# Minibinder variants against a Bacillaceae PAS domain-containing protein

The target is a PAS domain-containing protein from Bacillaceae.

Target sequence: MHEISITHLISMLIHDFENVHGKIRFEVKKISNSFIFTNVNQMMLDTLKLKREDIIGKTYSELPITQDLADKIPAIYDKAWNGQEMLQFISPKTNENVCLVVAIRPILKNGKTDRLIGCCVPIDVKQLGGYYLPHFDQ

Starting minibinder: MSKERIYELKKKLYIEVLEALHRAGVKEAGAKIEVEIELEEEYTEEEYEVLARAAEEAGARLVPRR

In silico complex, binder last:
Amino acid sequence: MHEISITHLISMLIHDFENVHGKIRFEVKKISNSFIFTNVNQMMLDTLKLKREDIIGKTYSELPITQDLADKIPAIYDKAWNGQEMLQFISPKTNENVCLVVAIRPILKNGKTDRLIGCCVPIDVKQLGGYYLPHFDQ
Amino acid sequence: MSKERIYELKKKLYIEVLEALHRAGVKEAGAKIEVEIELEEEYTEEEYEVLARAAEEAGARLVPRR
Repeated sequence: MHEISITHLISMLIHDFENVHGKIRFEVKKISNSFIFTNVNQMMLDTLKLKREDIIGKTYSELPITQDLADKIPAIYDKAWNGQEMLQFISPKTNENVCLVVAIRPILKNGKTDRLIGCCVPIDVKQLGGYYLPHFDQ
Repeated sequence: MSKERIYELKKKLYIEVLEALHRAGVKEAGAKIEVEIELEEEYTEEEYEVLARAAEEAGARLVPRR
């Protein structure tokens, strides 16, 4: 009998990607009850085909994402802010050849959530032919 | 075999497991189910060993293919 942890699978996938290709990461802070993107590295910008100014200082509703995703992000970020590692799958409008697997977790300072960190792995949908990434509610 | 190829094989296997869980209606982390993966593509014996090891690490079983 085998036990499967979806969180563990995603953690292994992110770990393996980062060891070979480097890190694709962003950070979010909660400012006046709004989640604001405050940091993004160059690999994330390259993957999204966006400029830093397109992301930094923005809320998720200001990003070029689908409305379906924009509707789901608030609950995901709220749970992550309260200590729960969250998973999401993103099809960025600016790069249709890629699906992003994202793990979102809180970073604490003095026992309180200071920010969220998002760690990403890009998947080339062409290489997987008919590939559909699941959406997991946690 | 290159590190990039090993990563691509592991990625393929992990995604196949996630898709199998999705098709079975599994929505919770830590679910106790048995998952068997059968791949349609052909792989070398060395590549298949990488896939089989990745399956074991994921808690799944790779079905032998001949």

All structures and outcomes here come from computation, and none has been measured at the bench.

## 1. p.Tyr7Thr

The edit p.Tyr7Thr, in the binder's first helix, is predicted to diminish binding relative to the starting design, our initial baseline. Tyr7 lies against target Asp16, Phe17, Val20 and His21. Threonine is probably too short to cover this helical patch, though the mutant cannot be placed reliably enough to read its contacts.

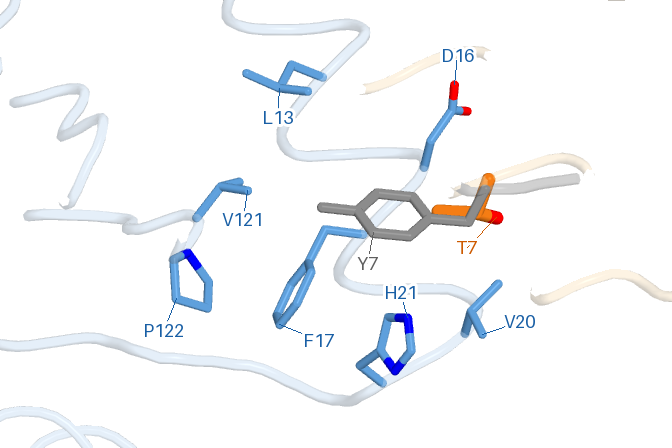
The p.Tyr7Thr site, with the old side chain in gray, the new one in orange, and target residues including Asp16, Phe17, Val20 and His21 in blue. The close-ups each come from a single predicted structure, whose polar contacts are dashed; the text goes by what most predictions agree on, which may be fewer bonds.

## 2. p.Tyr7Arg

With p.Tyr7Arg, predicted binding is far weaker. Arginine has reach and could in principle pair with target Asp16, but no trustworthy binding mode emerges. A flexible, charged chain is presumably a poor substitute for a ring beside target Phe17 and Val20.

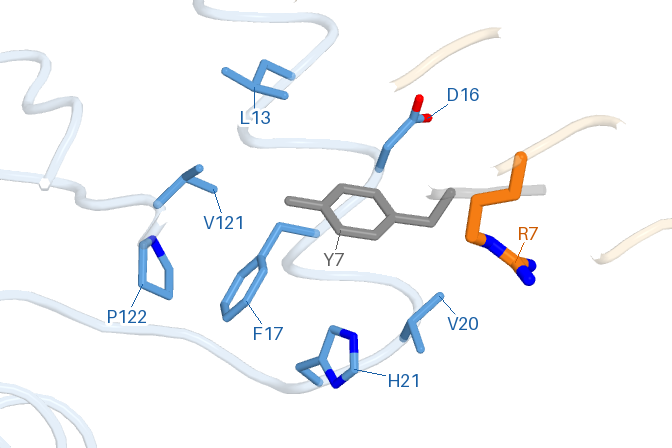
The p.Tyr7Arg edit beside target Asp16, Phe17, Val20 and His21.

## 3. p.Tyr7Lys

The p.Tyr7Lys mutant is greatly inferior by the score. Its placement is again uncertain, but the agreement with arginine suggests that the partly hydrophobic patch under the binder's tyrosine accommodates positive charge badly.

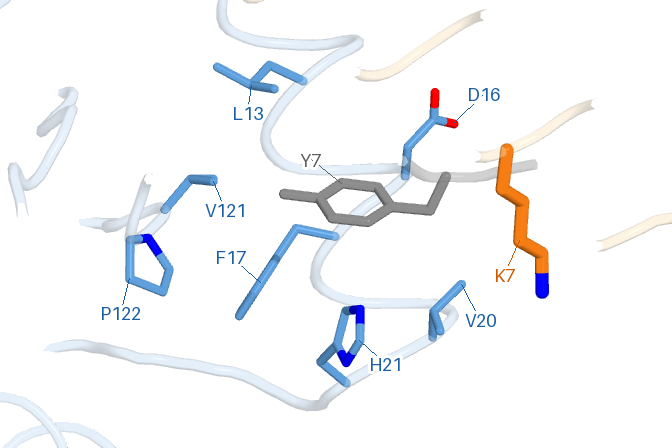
A view of p.Tyr7Lys with target Asp16, Phe17, Val20 and His21.

## 4. p.Leu18Arg

Farther along the first helix, p.Leu18Arg leaves predicted affinity about the same. Leucine nestles against target Ile6, Leu9 and Ile10, whereas arginine meets target Phe89. Neighboring contacts shift too: binder Tyr14, for example, trades target Met12 for Ile10 and Val101. This rearrangement may offset the lost leucine packing. The baseline keeps Leu18.

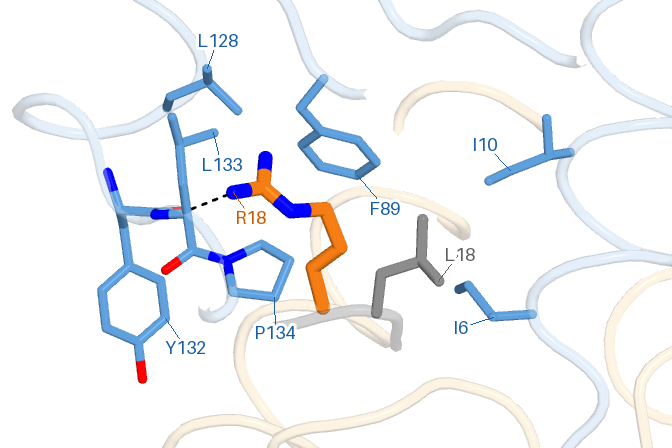
The p.Leu18Arg edit among target residues including Ile6, Ile10 and Phe89.

## 5. p.Glu8Met

Predicted affinity is lower with p.Glu8Met, also in the first helix. Both side chains only graze target Gln127. Elsewhere, binder Glu4 loses target Val20 while binder His22 gains target Tyr132, an exchange that does not clearly explain the decline.

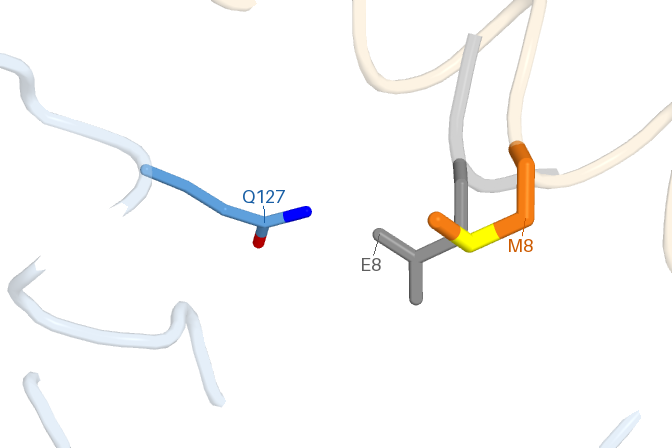
The p.Glu8Met edit next to target Gln127.

## 6. p.Glu28Phe

In the loop after the first helix, p.Glu28Phe is predicted to be harmful. Glutamate brushes target Ile6, while phenylalanine finds no lasting partner and may leave its ring exposed. New contacts from binder Lys3 to target Val20, and from binder His22 to target His135 and Phe136, evidently fail to compensate.

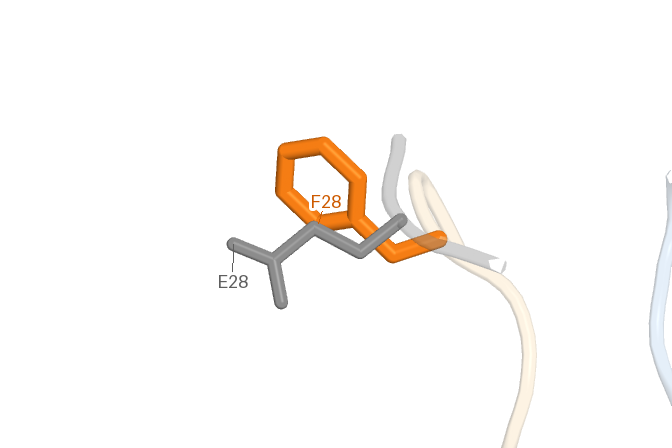
The p.Glu28Phe site, with no target residue near enough to draw.

## 7. p.Tyr7Ile

Back in the first helix, p.Tyr7Ile gives weaker predicted binding. Isoleucine retains target Asp16, Phe17 and His21 but loses Val20. Binder Lys3 and Glu4 pick up target Val20 and His21, respectively, and binder Lys11 hydrogen-bonds to the backbone of target Pro122. Since the mutant still falls short, the breadth of the tyrosine ring likely matters beyond simple hydrophobicity.

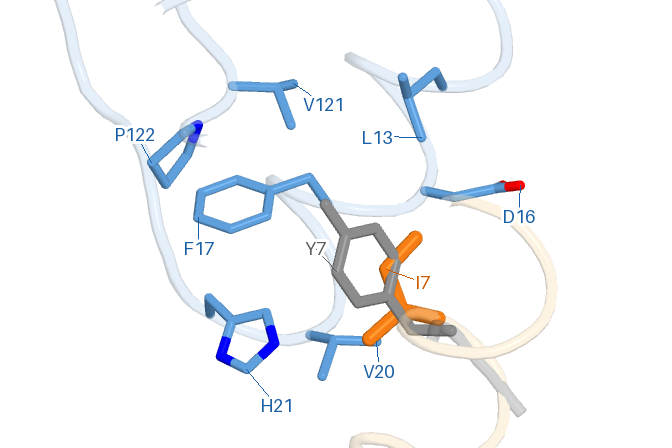
The p.Tyr7Ile edit facing target Asp16, Phe17, Val20 and His21.

## 8. p.Val26Phe

The loop edit p.Val26Phe is predicted to diminish binding. Valine and phenylalanine each make only glancing contact with target Ile6, so the extra bulk adds no real packing. The contacts leave the penalty itself unexplained.

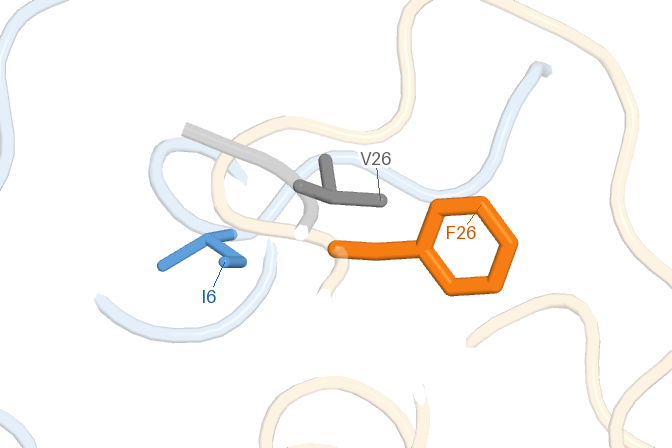
A view of p.Val26Phe with target Ile6.

## 9. p.Glu19Leu

In the first helix, p.Glu19Leu is predicted to be harmless but brings no gain. Glutamate rests on target Tyr131, whereas leucine has no consistent contact with the target. Binder Leu21 meanwhile gains target Phe136, which may balance the loss. The starting design remains the baseline.

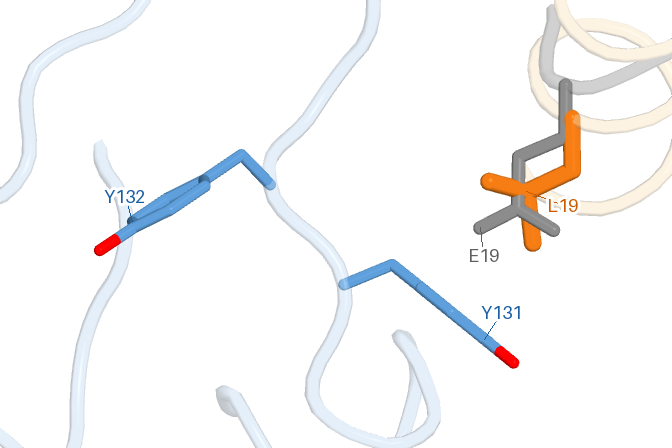
The p.Glu19Leu edit near target Tyr131 and Tyr132.

## 10. p.Glu19Arg

With p.Glu19Arg, predicted binding is stronger. Arginine preserves the packing against target Tyr131 and adds a hydrogen bond to the backbone of target Leu128. That bond is a plausible source of the gain, since arginine can donate to a carbonyl oxygen, as the glutamate and leucine side chains cannot. This mutant becomes the baseline.

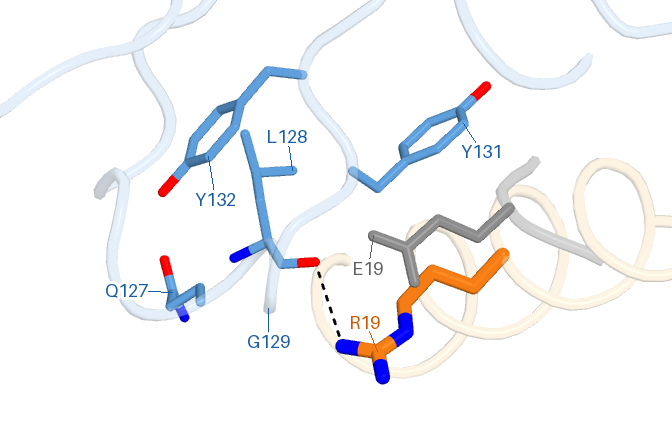
The p.Glu19Arg edit with target Gln127, Leu128, Gly129, Tyr131 and Tyr132.

## 11. p.Glu28Trp

The loop mutant p.Glu28Trp is inferior to the new baseline by the score. Where glutamate skims target Ile6 and Phe136, tryptophan presses against target Ile6, Leu87 and Gln138. The binder's first helix gains packing too, although its Leu21 loses target Ile6. The contacts give no clear reason for the decline, a reminder that more contact need not mean a better interface. Glu28 stays.

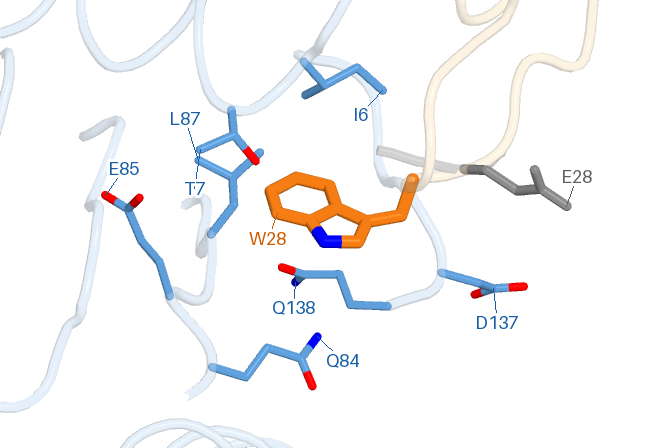
The p.Glu28Trp edit among target residues including Ile6, Leu87 and Gln138.

## 12. p.Glu34Pro

Later in the loop, p.Glu34Pro is predicted to boost binding. Glutamate hardly reaches target His2, and proline only grazes His2 and Glu3. The larger changes lie elsewhere: the backbone of binder Ala29 gains hydrogen bonding to target Thr7, and binder Ala58 meets target Met12, though binder Leu21 loses target Ile6. Proline restricts backbone rotation and may hold the loop in a shape that suits the target's N-terminal segment. The edit joins Arg19 in the baseline.

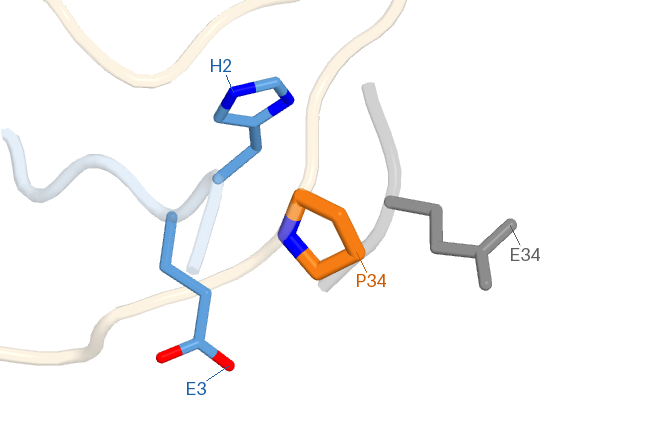
The p.Glu34Pro edit beside target His2 and Glu3.

## 13. p.Ile33Ala

Predicted affinity is higher with p.Ile33Ala, at the adjacent loop position. Both residues make a main-chain hydrogen bond with the backbone of target Ile4. Binder Leu21 regains target Ile6, while binder Val35 loses target Ile4. The smaller side chain perhaps lets the loop and helix settle more comfortably on the target. Ala33 is carried forward with Arg19 and Pro34.

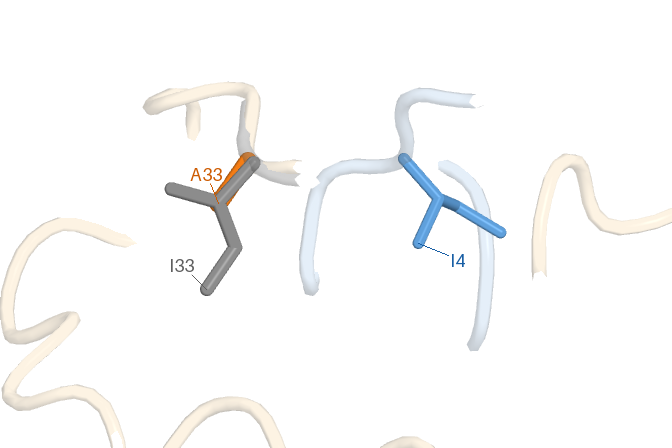
A view of p.Ile33Ala with target Ile4.

## 14. p.Gly30Asp

The loop edit p.Gly30Asp leaves predicted binding essentially unchanged. Glycine sits at the fringe of target Ser5 and Thr7, and aspartate forms a hydrogen bond to that threonine. Binder Lys3 gains target Val20, but binder Tyr14 loses its packing against target Asp16. The new bond may merely repay the cost of stripping water from a carboxylate. The baseline keeps glycine.

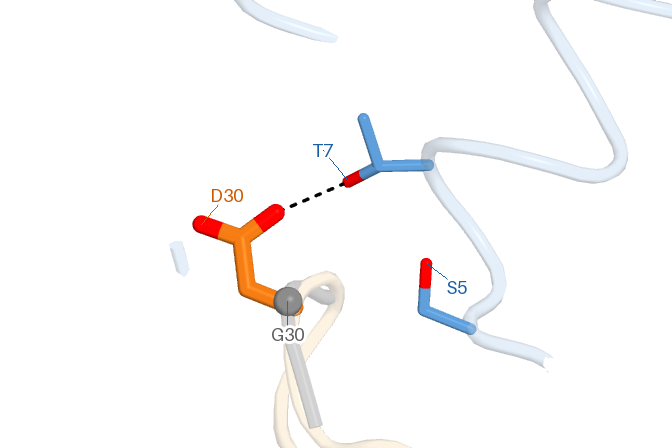
The p.Gly30Asp edit near target Ser5 and Thr7.

## 15. p.Ala58Arg

In the binder's second helix, p.Ala58Arg is predicted to be harmful. Arginine keeps alanine's contact with target Met12 and forms a salt bridge with target Asp16. However, binder Lys10 loses its own bridge to that aspartate, and binder Lys11 comes off target Leu13. The arginine seems to compete for a partner already taken, and a new hydrogen bond from binder Glu8 to target Gln127 does not rescue it. Ala58 stays.

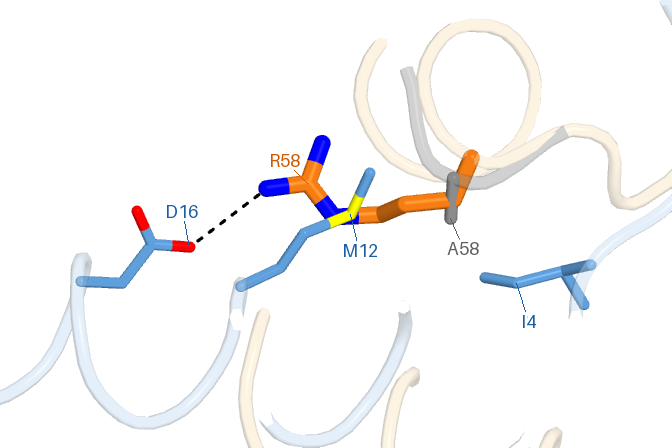
The p.Ala58Arg edit with target Ile4, Met12 and Asp16.

## 16. p.Glu28Phe

On the current baseline, p.Glu28Phe is about equal by the score and is not retained. Glutamate lightly touches target Ile6 and Asp137, while phenylalanine lies against Asp137. Binder Glu8 gains a hydrogen bond to target Gln127, and binder Tyr14 loses packing against target Asp16. The same edit was predicted to be harmful in the starting design, so the intervening edits may have given the ring somewhere to rest.

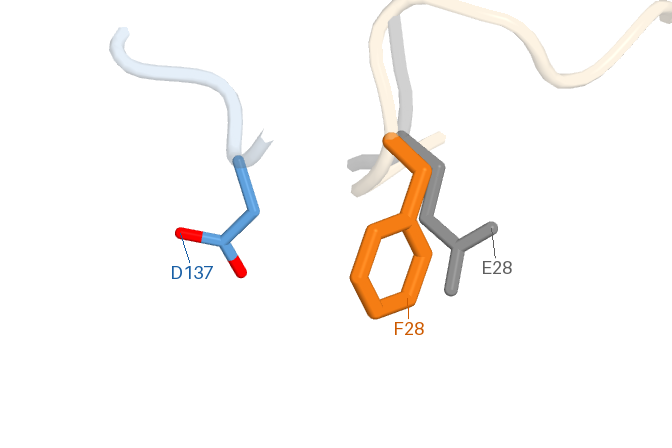
The p.Glu28Phe edit next to target Asp137.

## 17. p.Glu56Asn

The second-helix edit p.Glu56Asn is predicted to be neutral. Glutamate has no persistent target partner and asparagine scarcely reaches target His2, so this position is probably too peripheral for the swap to matter. The baseline is unchanged.

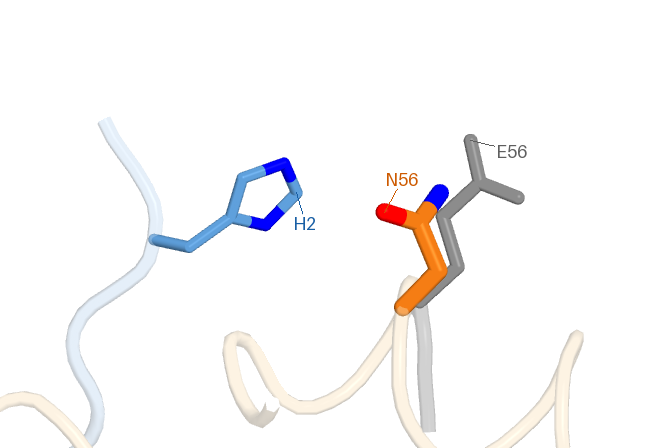
A view of p.Glu56Asn with target His2.

## The final design

The best design overall is p.Glu19Arg + p.Ile33Ala + p.Glu34Pro. Its predicted binding is far stronger than that of the starting design, and its interface is modelled with confidence.

Final sequence: MSKERIYELKKKLYIEVLRALHRAGVKEAGAKAPVEIELEEEYTEEEYEVLARAAEEAGARLVPRR

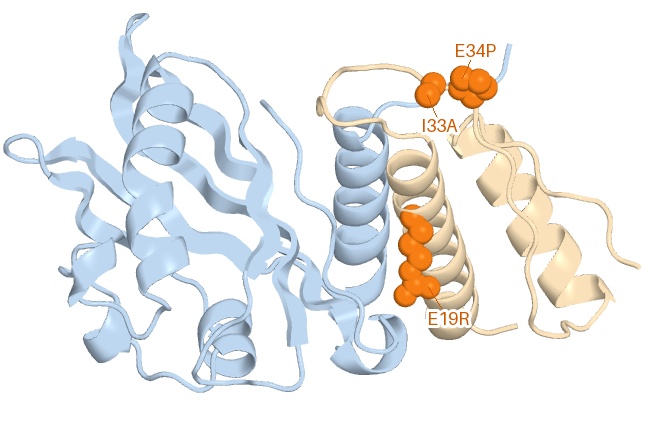
The whole final complex, with the target in pale blue, the binder in pale orange, and the side chains that differ from the start as orange spheres.

## What this target wants from a binder

The predictions favor a binder helix that lays aromatic and aliphatic side chains along the target's N-terminal helix. Binder Tyr7 covers target Leu13, Asp16, Phe17, Val20 and His21, and outranks every smaller or positively charged replacement tried. Binder Tyr14, Val17, Leu18 and Leu21 extend the packing over target Ile6, Leu9 and Met12, although position 18 tolerates arginine. Binder Lys10 supplies the positive charge for target Asp16, with a small Ala58 against target Met12.

Toward the target's C-terminus, binder Ile15 and His22 meet target Ile123 and Pro134, respectively. At binder position 19, the models prefer a long hydrogen-bond donor, arginine, which reaches the backbone of target Leu128.

The binder's loops work largely through main-chain hydrogen bonds, from Lys27, Ala29, Ala33 and Gly59 to both ends of the target chain. Here the predictions favor a small residue at binder position 33 and proline at 34. They argue against replacing Tyr7, putting methionine at 8, adding a rival positive charge at 58, or placing bulky aromatics at 26 or 28, where the outcome is neutral at best.